Client: The target is the bacterial addiction module toxin RelE: MNIIGLVVINLFIEQHPDVRSSLNVWIKATSKARWKNIIEIRQIYSHADAVGTCTVFNIKGNHYRLITKINYRTQTVSIEKVLTHAEYDKAKWKKGCDR

The starting binder is a nanobody: EVQLVESGGGLVKPGGSLRLSCAASGFTIRNSDTAWFRQAPGKEREFVSAIDRLGNTYYVDSVKGRFTISRDNAKNSLYLQMNSLRAEDTAVYYCAAYPLTEDFDITDRYWGQGTLVTVSS

The predicted pose of the binder on its target:
């Protein structure tokens, strides 16, 4: 799939160096993938969750969340946010997932 | 060989404006994510602004509404228009490019040598 907004990931890694290898694994897997739906995603990322228009991935166990928007027709994954577990629990990110 | 060359730094009064340029060679700027960073004396390098290959723009909160990132694909160049400059904007400004996939680590990026911006009365 085509990944858009990789700069968001790079900025997060600068603040959280410990997430680097887990996000790199996700990027390589996603770049090669041809996922058609959330069921196919969950075969690799079993805790992936559809929340409104967003798809949420667990990164480095429960430590981080990757908020994306996926267009399955165009095979495009847009990076919306990367969050710590604490930021994710505050649910401020859900506003961008309403449309 | 990838090269990034910044220019346009200088001394400017508070409230003034400055336009930084970054000439890219060895890759096509349209096909890359590109960014500006800055480093003030005695501080860590910090993110300022980025533009992705779709044209989406990103800014640190302290510069929103004052700085504008842009690119000129014909000149293979990245720009930072800086308005309403403040003393805290004094730093060396760096251009950065992010290689897209292939054999590079995602955290690998190319840096320019920097251009000094001094905001002083």
């Amino acid at each position: 799939m085509n990944i858009i907004g990789l700069v968001v990931i790079n900025l997060f890694i600068e603040q959280h160096p410990d997430v680097r290898s887990s996000l790199n694994v996700w990027i390589k897997a996603t770049s090669k993938a041809r996922w058609k739906n959330i069921i196919e995603i969950r075969q690799i990322y079993s805790h992936a969750d559809a929340v409104g228009t967003c798809t949420v991935f667990n990164i480095k166990g429960n430590h981080y969340r990757l908020i994306t928007k996926i267009n399955y027709r165009t095979q495009t994954v847009s990076i919306e946010k990367v969050l710590t577990h604490a930021e994710y629990d505050k649910a401020k990110w859900k506003k961008g997932c309403d449309r | 060989e990838v090269q990034l060359v910044e220019s346009g730094g200088g001394l400017v009064k508070p409230g003034g404006s400055l336009r930084l340029s970054c000439a890219a060679s060895g890759f096509t700027i349209r096909n890359s994510d590109t960014a500006w960073f800055r480093q003030a004396p005695g501080k860590e390098r910090e993110f300022v602004s980025a533009i992705d290959r779709l044209g989406n723009t990103y800014y640190v909160d302290s510069v929103k509404g004052r700085f504008t990132i842009s690119r000129d694909n014909a000149k293979n160049s990245l720009y930072l228009q800086m308005n309403s400059l403040r003393a805290e904007d004094t730093a060396v400004y760096y251009c950065a490019a992010y290689p897209l996939t292939e054999d590079f680590d995602i955290t690998d990026r190319y840096w320019g040598q920097g251009t000094l911006v001094t905001v002083s009365s």

Where do they meet?

Consultant: The site covers target strand residues I3 and I4, loop residue G5, and helical surface between L6 and K32. Binder framework residues F37 and F47 rest on target L11, CDR1 and CDR2 meet the stretch from I3 to V8, and CDR3 lies against the helices. Numbering is sequential along each chain, not by an antibody scheme. All structures and outcomes here come from computation rather than measurement.

Client: What do L54F and I106V do together?

Consultant: Binder L54 in CDR2 touches target I4, and I106 in CDR3 touches target I13, N24 and I27. Predicted binding is about the same, so the starting design remains our template, the best design so far. F54 still meets I4. V106 loses I27 but hydrogen-bonds to N24 through its backbone, and binder A50 loses target V7. Gains and losses may cancel.

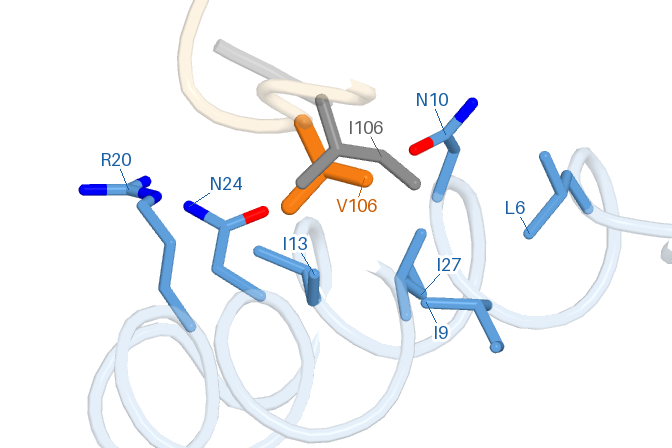
I106V near target I13, N24 and I27, with the old side chain gray, the new one orange and target residues blue. Each close-up shows one of several predicted models, with close polar atoms joined by dashes; the text counts only contacts that most of the models share.

Client: What about N56E?

Consultant: N56 in CDR2 only grazes target I4. The edit is expected to hurt, and the variant has no reliable placement on the target. So faint a contact does not explain the loss.

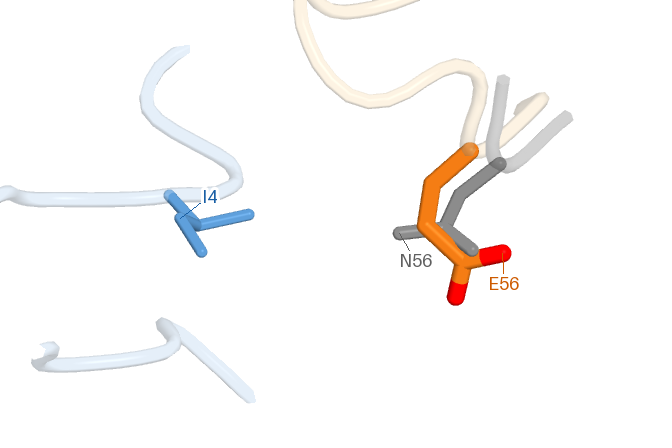
N56E beside target I4.

Client: And I106H with R109Y?

Consultant: Both lie in CDR3: I106 sits against target I13, N24 and I27, while R109 forms a salt bridge with target E14. Predicted binding is weaker, and the new contacts are uncertain. Polar histidine may suit the two target isoleucines poorly, but either edit could be responsible.

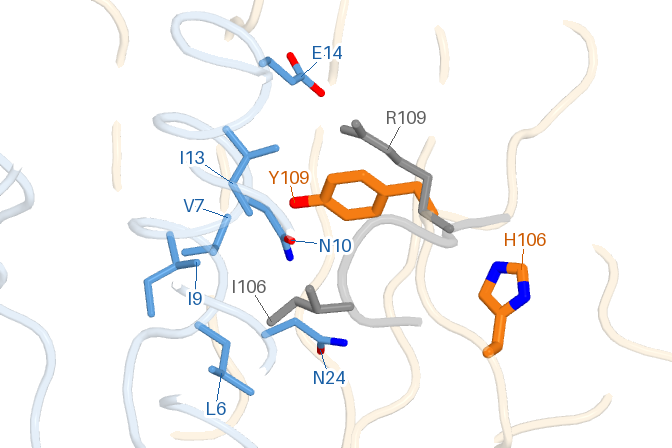
I106H and R109Y laid onto the template's pose, near target I13, E14 and N24.

Client: How do I106W and T107V fare?

Consultant: I106 occupies that same helical patch, and its neighbor T107 touches target R20. This variant underperforms in silico, with no dependable pose. Tryptophan may be too bulky, or valine may lack a useful hydroxyl beside the arginine.

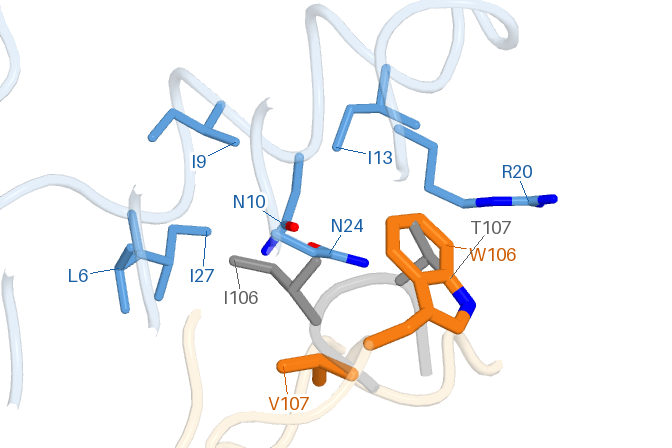
I106W and T107V among target I13, R20, N24 and I27.

Client: What happens with D33G and D52N?

Consultant: D33 in CDR1 hydrogen-bonds to the backbone of target V7, and D52 in CDR2 brushes target I4 and G5. The predicted effect is strongly negative. The new geometry is unclear, but glycine has no side chain to accept that hydrogen bond, and asparagine removes a nearby charge. Either could matter.

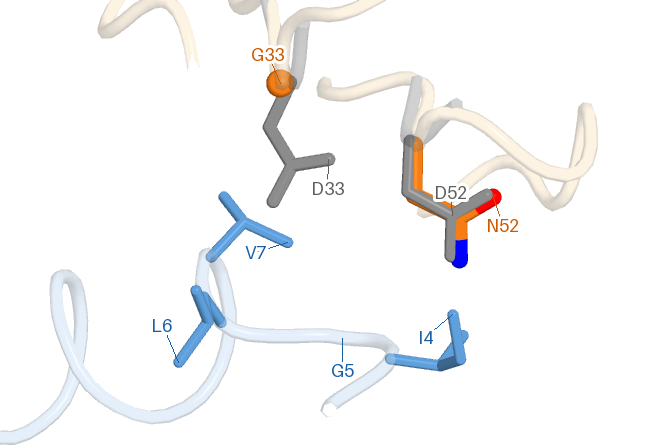
D33G and D52N laid onto the template's pose, along target I4 to V7.

Client: And D33L with D105I?

Consultant: D33 holds the target V7 backbone, while D105 in CDR3 lightly touches target R20 and N24. The pair is expected to reduce affinity and yields no trustworthy placement. Both edits put hydrocarbon where a carboxylate faces polar groups, a plausible cost.

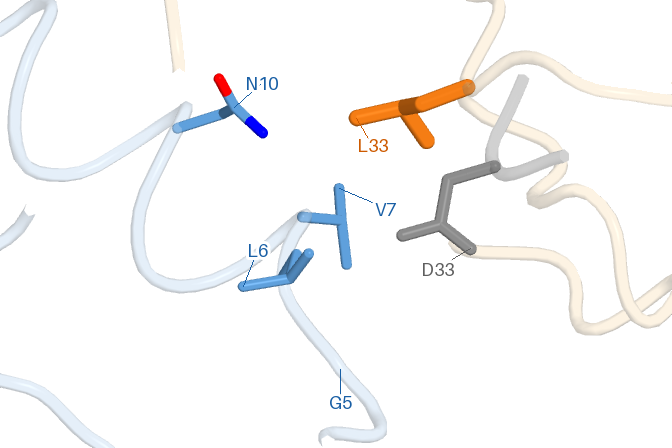
D33L near target G5, L6, V7 and N10.

Client: What about Y98D and D105E?

Consultant: Y98 in CDR3 rests against target N10, and D105 skims target R20 and N24. Predicted binding is weaker, with the pose unresolved. Losing the aromatic ring is the larger chemical change, though the longer acid at 105 may contribute.

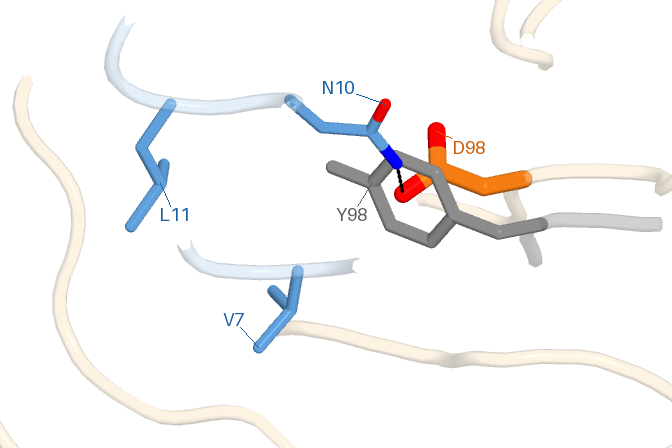
Y98D near target V7, N10 and L11.

Client: What does R109M do alone?

Consultant: R109 lies against target E14 and pairs with its charge. The edit is expected to enhance affinity, and this variant becomes the template. M109 only grazes target N10, but contacts appear elsewhere: binder F47 with target V7, binder R53 with target I4, and binder I106 with target L6. Giving up the salt bridge may let the nanobody settle better onto that hydrophobic surface.

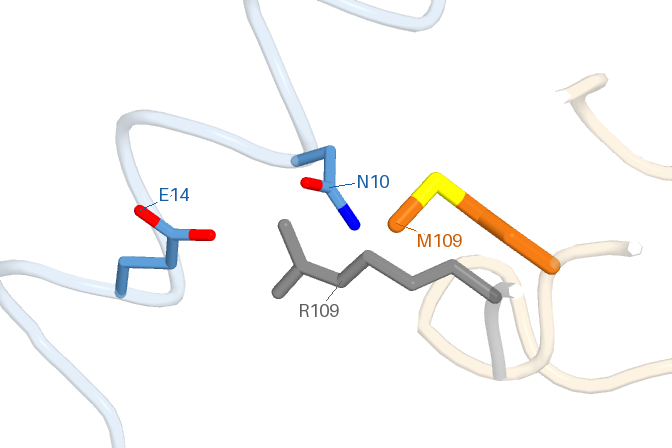
R109M near target N10 and E14.

Client: On that template, what about D52N and T107G?

Consultant: D52 now sits against target I4, and T107 hydrogen-bonds to target R20. Predicted binding is much weaker, and no clear pose emerges. Glycine removes the hydroxyl and may loosen CDR3. D52N has now appeared in two large losses, though never alone.

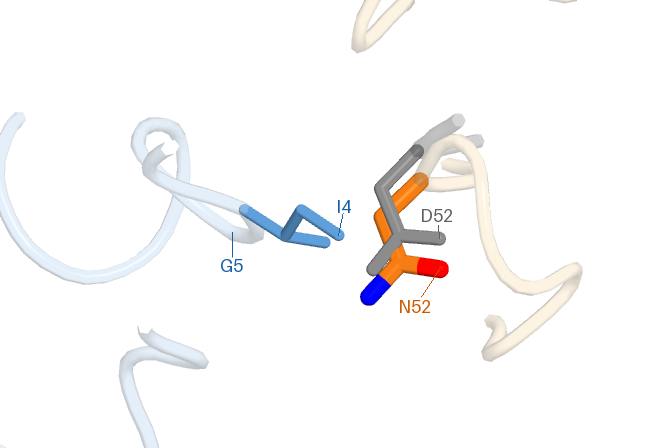
D52N beside target I4 and G5.

Client: How about R53G with Y58P?

Consultant: In CDR2, R53 touches target I4 and hydrogen-bonds to the I3 backbone, while Y58 covers target V7 and V8. These edits are expected to hurt badly. The placement is uncertain, but two large contacting side chains disappear, and proline could distort the binder's strand.

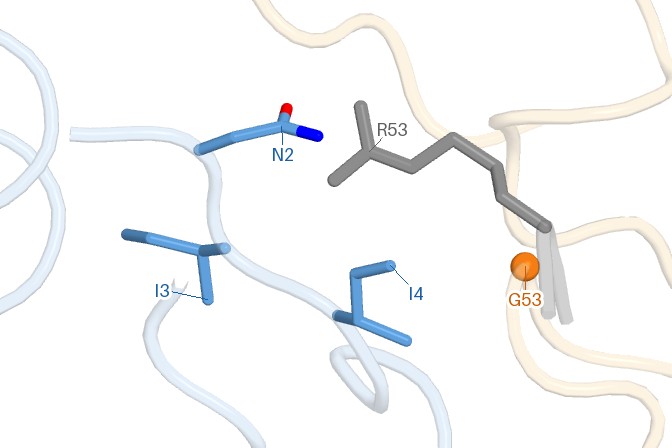
R53G near target N2, I3 and I4.

Client: And D33Y with R53S?

Consultant: In this template D33 hydrogen-bonds to the backbone of target G5 and L6, and R53 engages target I3 and I4. The variant underperforms by a wide margin in silico, without a credible pose. Tyrosine may crowd the backbone site, and serine may be too short to reach the target strand.

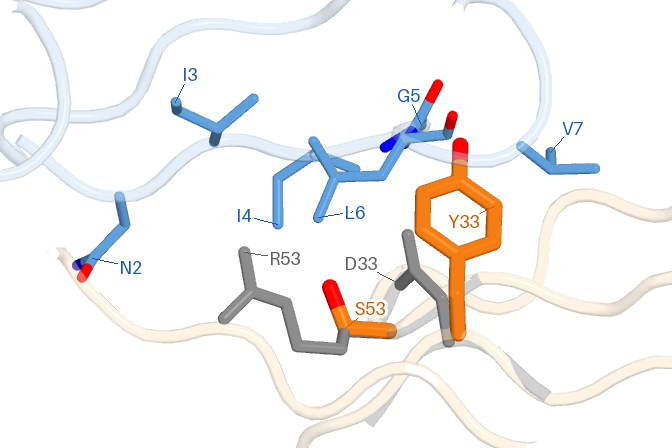
D33Y and R53S laid onto the template's pose, along target N2 to V7.

Client: What do D52Y and E102D do?

Consultant: D52 contacts target I4, and E102 in CDR3 just reaches target K28 and K32. The predicted effect is strongly negative, and the new contacts cannot be read reliably. A ring may not fit at 52, or the shorter acid may fall short of the lysines.

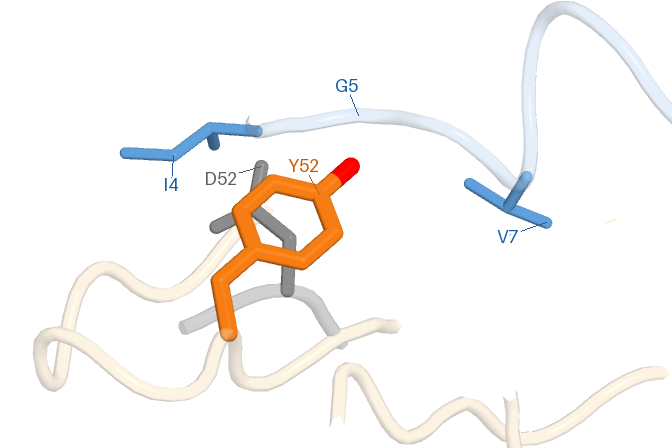
D52Y near target I4, G5 and V7.

Client: What about T107A and M109N?

Consultant: T107 hydrogen-bonds to target R20, and M109 brushes target N10. Together the edits are expected to reduce affinity sharply, leaving the pose in doubt. Alanine lacks threonine's hydroxyl, which may matter, but asparagine could also undo whatever methionine provides.

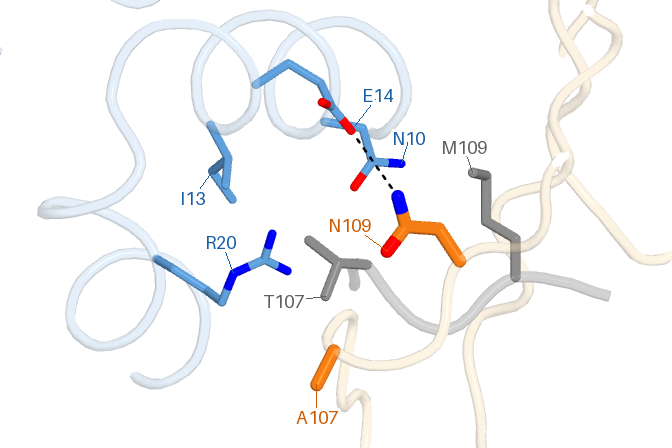
T107A and M109N near target N10, I13, E14 and R20.

Client: And F104Y alone?

Consultant: F104 in CDR3 has only marginal contact with target K28. Predicted binding is far weaker, with no reliable placement. The contacts do not explain why one added hydroxyl costs so much.

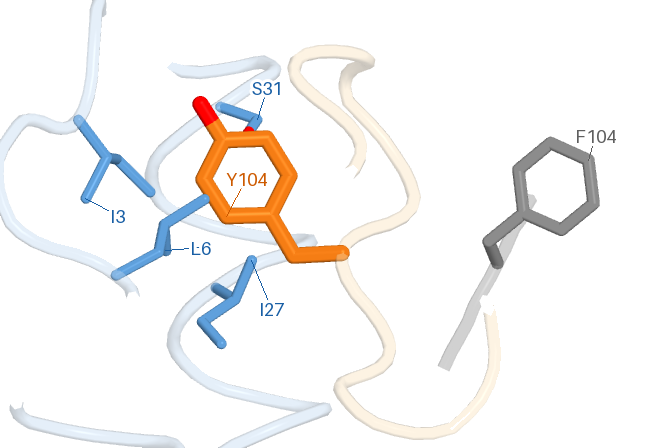
F104Y laid onto the template's pose, near target I3, L6, I27 and S31.

Client: How do R53Q and I106V fare?

Consultant: R53 meets target I4 and the I3 backbone. I106 touches target L6, N10 and I27, and its backbone hydrogen-bonds to N10 and N24. Predicted binding is much stronger, so both edits enter the template.

Q53 keeps arginine's contacts and adds a hydrogen bond to target N2. V106 keeps the backbone bonds and nestles against target L6, I9 and I27. Binder D33 gains packing with target G5 and a bond to the V7 backbone, while binder F47 loses V7. Smaller side chains may allow closer seating. I106V with L54F was neutral on the starting design, which hints at a role for glutamine, but neither edit is isolated.

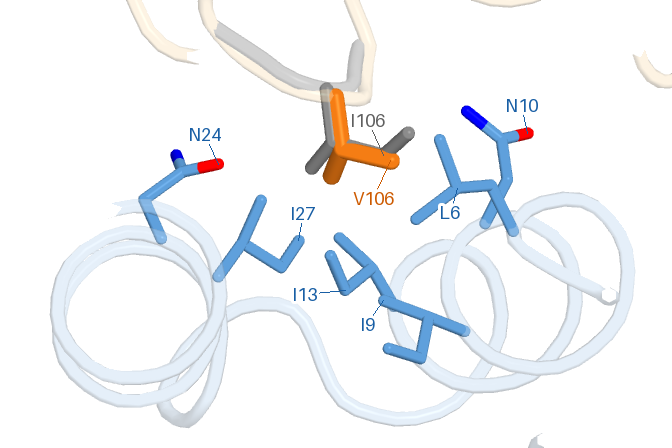
I106V among target L6, I9, N10, N24 and I27.

Client: What about D33E with L54E?

Consultant: D33 touches target G5 and hydrogen-bonds to the backbone of G5, L6 and V7. L54 leans on target I4. This variant outperforms the template in silico and replaces it. E33 keeps those bonds and adds packing against L6, E54 still touches I4, and binder F47 regains V7. Exposed backbone NH groups at the start of a helix suit a carboxylate, and glutamate may reach them more comfortably, though L54E could share the credit.

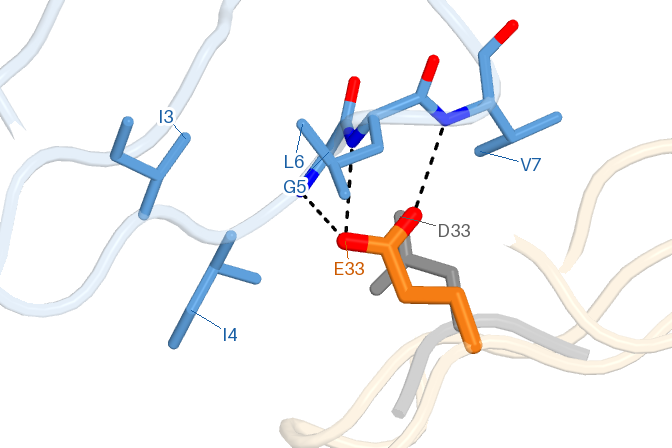
D33E along target I3 to V7.

Client: And Y98T?

Consultant: Y98 lies against target V7 and N10. The edit is expected to hurt greatly, so the template stays. No convincing pose emerges, but threonine is probably too small to cover that surface, consistent with the loss when Y98D accompanies D105E.

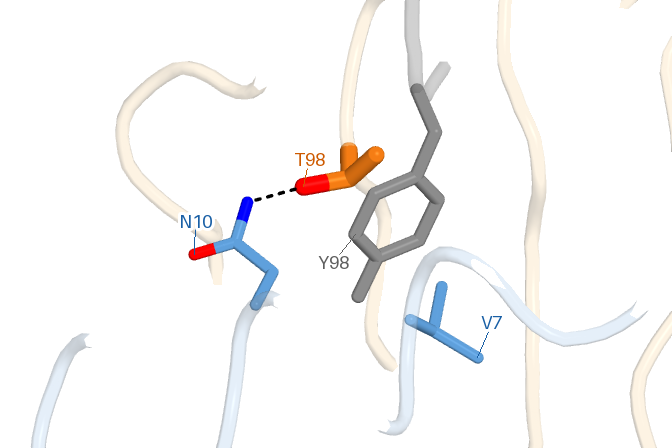
Y98T beside target V7 and N10.

Client: Which design comes out best overall?

Consultant: The one carrying D33E, R53Q, L54E, I106V and R109M, with a confidently modelled interface and far stronger predicted binding than the start: EVQLVESGGGLVKPGGSLRLSCAASGFTIRNSETAWFRQAPGKEREFVSAIDQEGNTYYVDSVKGRFTISRDNAKNSLYLQMNSLRAEDTAVYYCAAYPLTEDFDVTDMYWGQGTLVTVSS

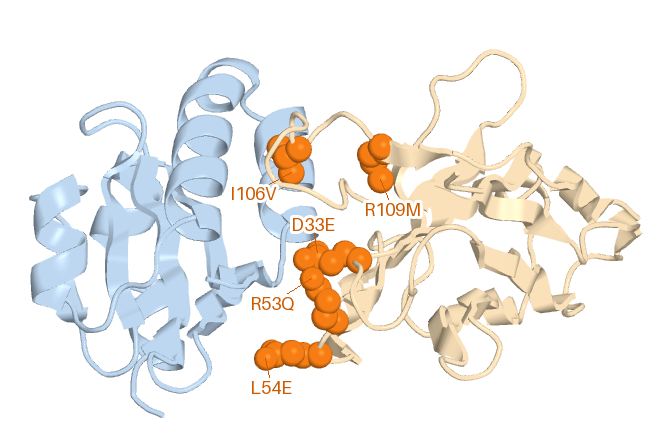
The whole final complex, with the target pale blue, the binder pale orange and side chains that differ from the start as orange spheres.

Client: So what does this target want from a binder?

Consultant: The predictions favor a carboxylate at binder position 33, facing the backbone of target G5 to V7. They favor aromatic cover from binder F47, Y58 and Y98 around target V7, V8, N10 and L11, with the clearest evidence for Y98. Binder D52, Q53 and E54 surround target I4, although Q53's hydrogen bonds do not appear in the final model.

In CDR3, they favor a compact aliphatic residue at 106 against target L6, I9 and I27, with its backbone bonded to N10 and N24. In the final model, binder D105 pairs with target R20, and binder T107 rests on target I13. Methionine is preferred at 109 over the salt-bridging arginine.

The predictions argue against N56E, F104Y and Y98T individually, so even lightly contacting positions deserve care. With less certainty, because the edits come in pairs, they also disfavor losing the acid at 33 or 52, placing a ring at 106, replacing T107, or putting glycine or serine at 53 or proline at 58.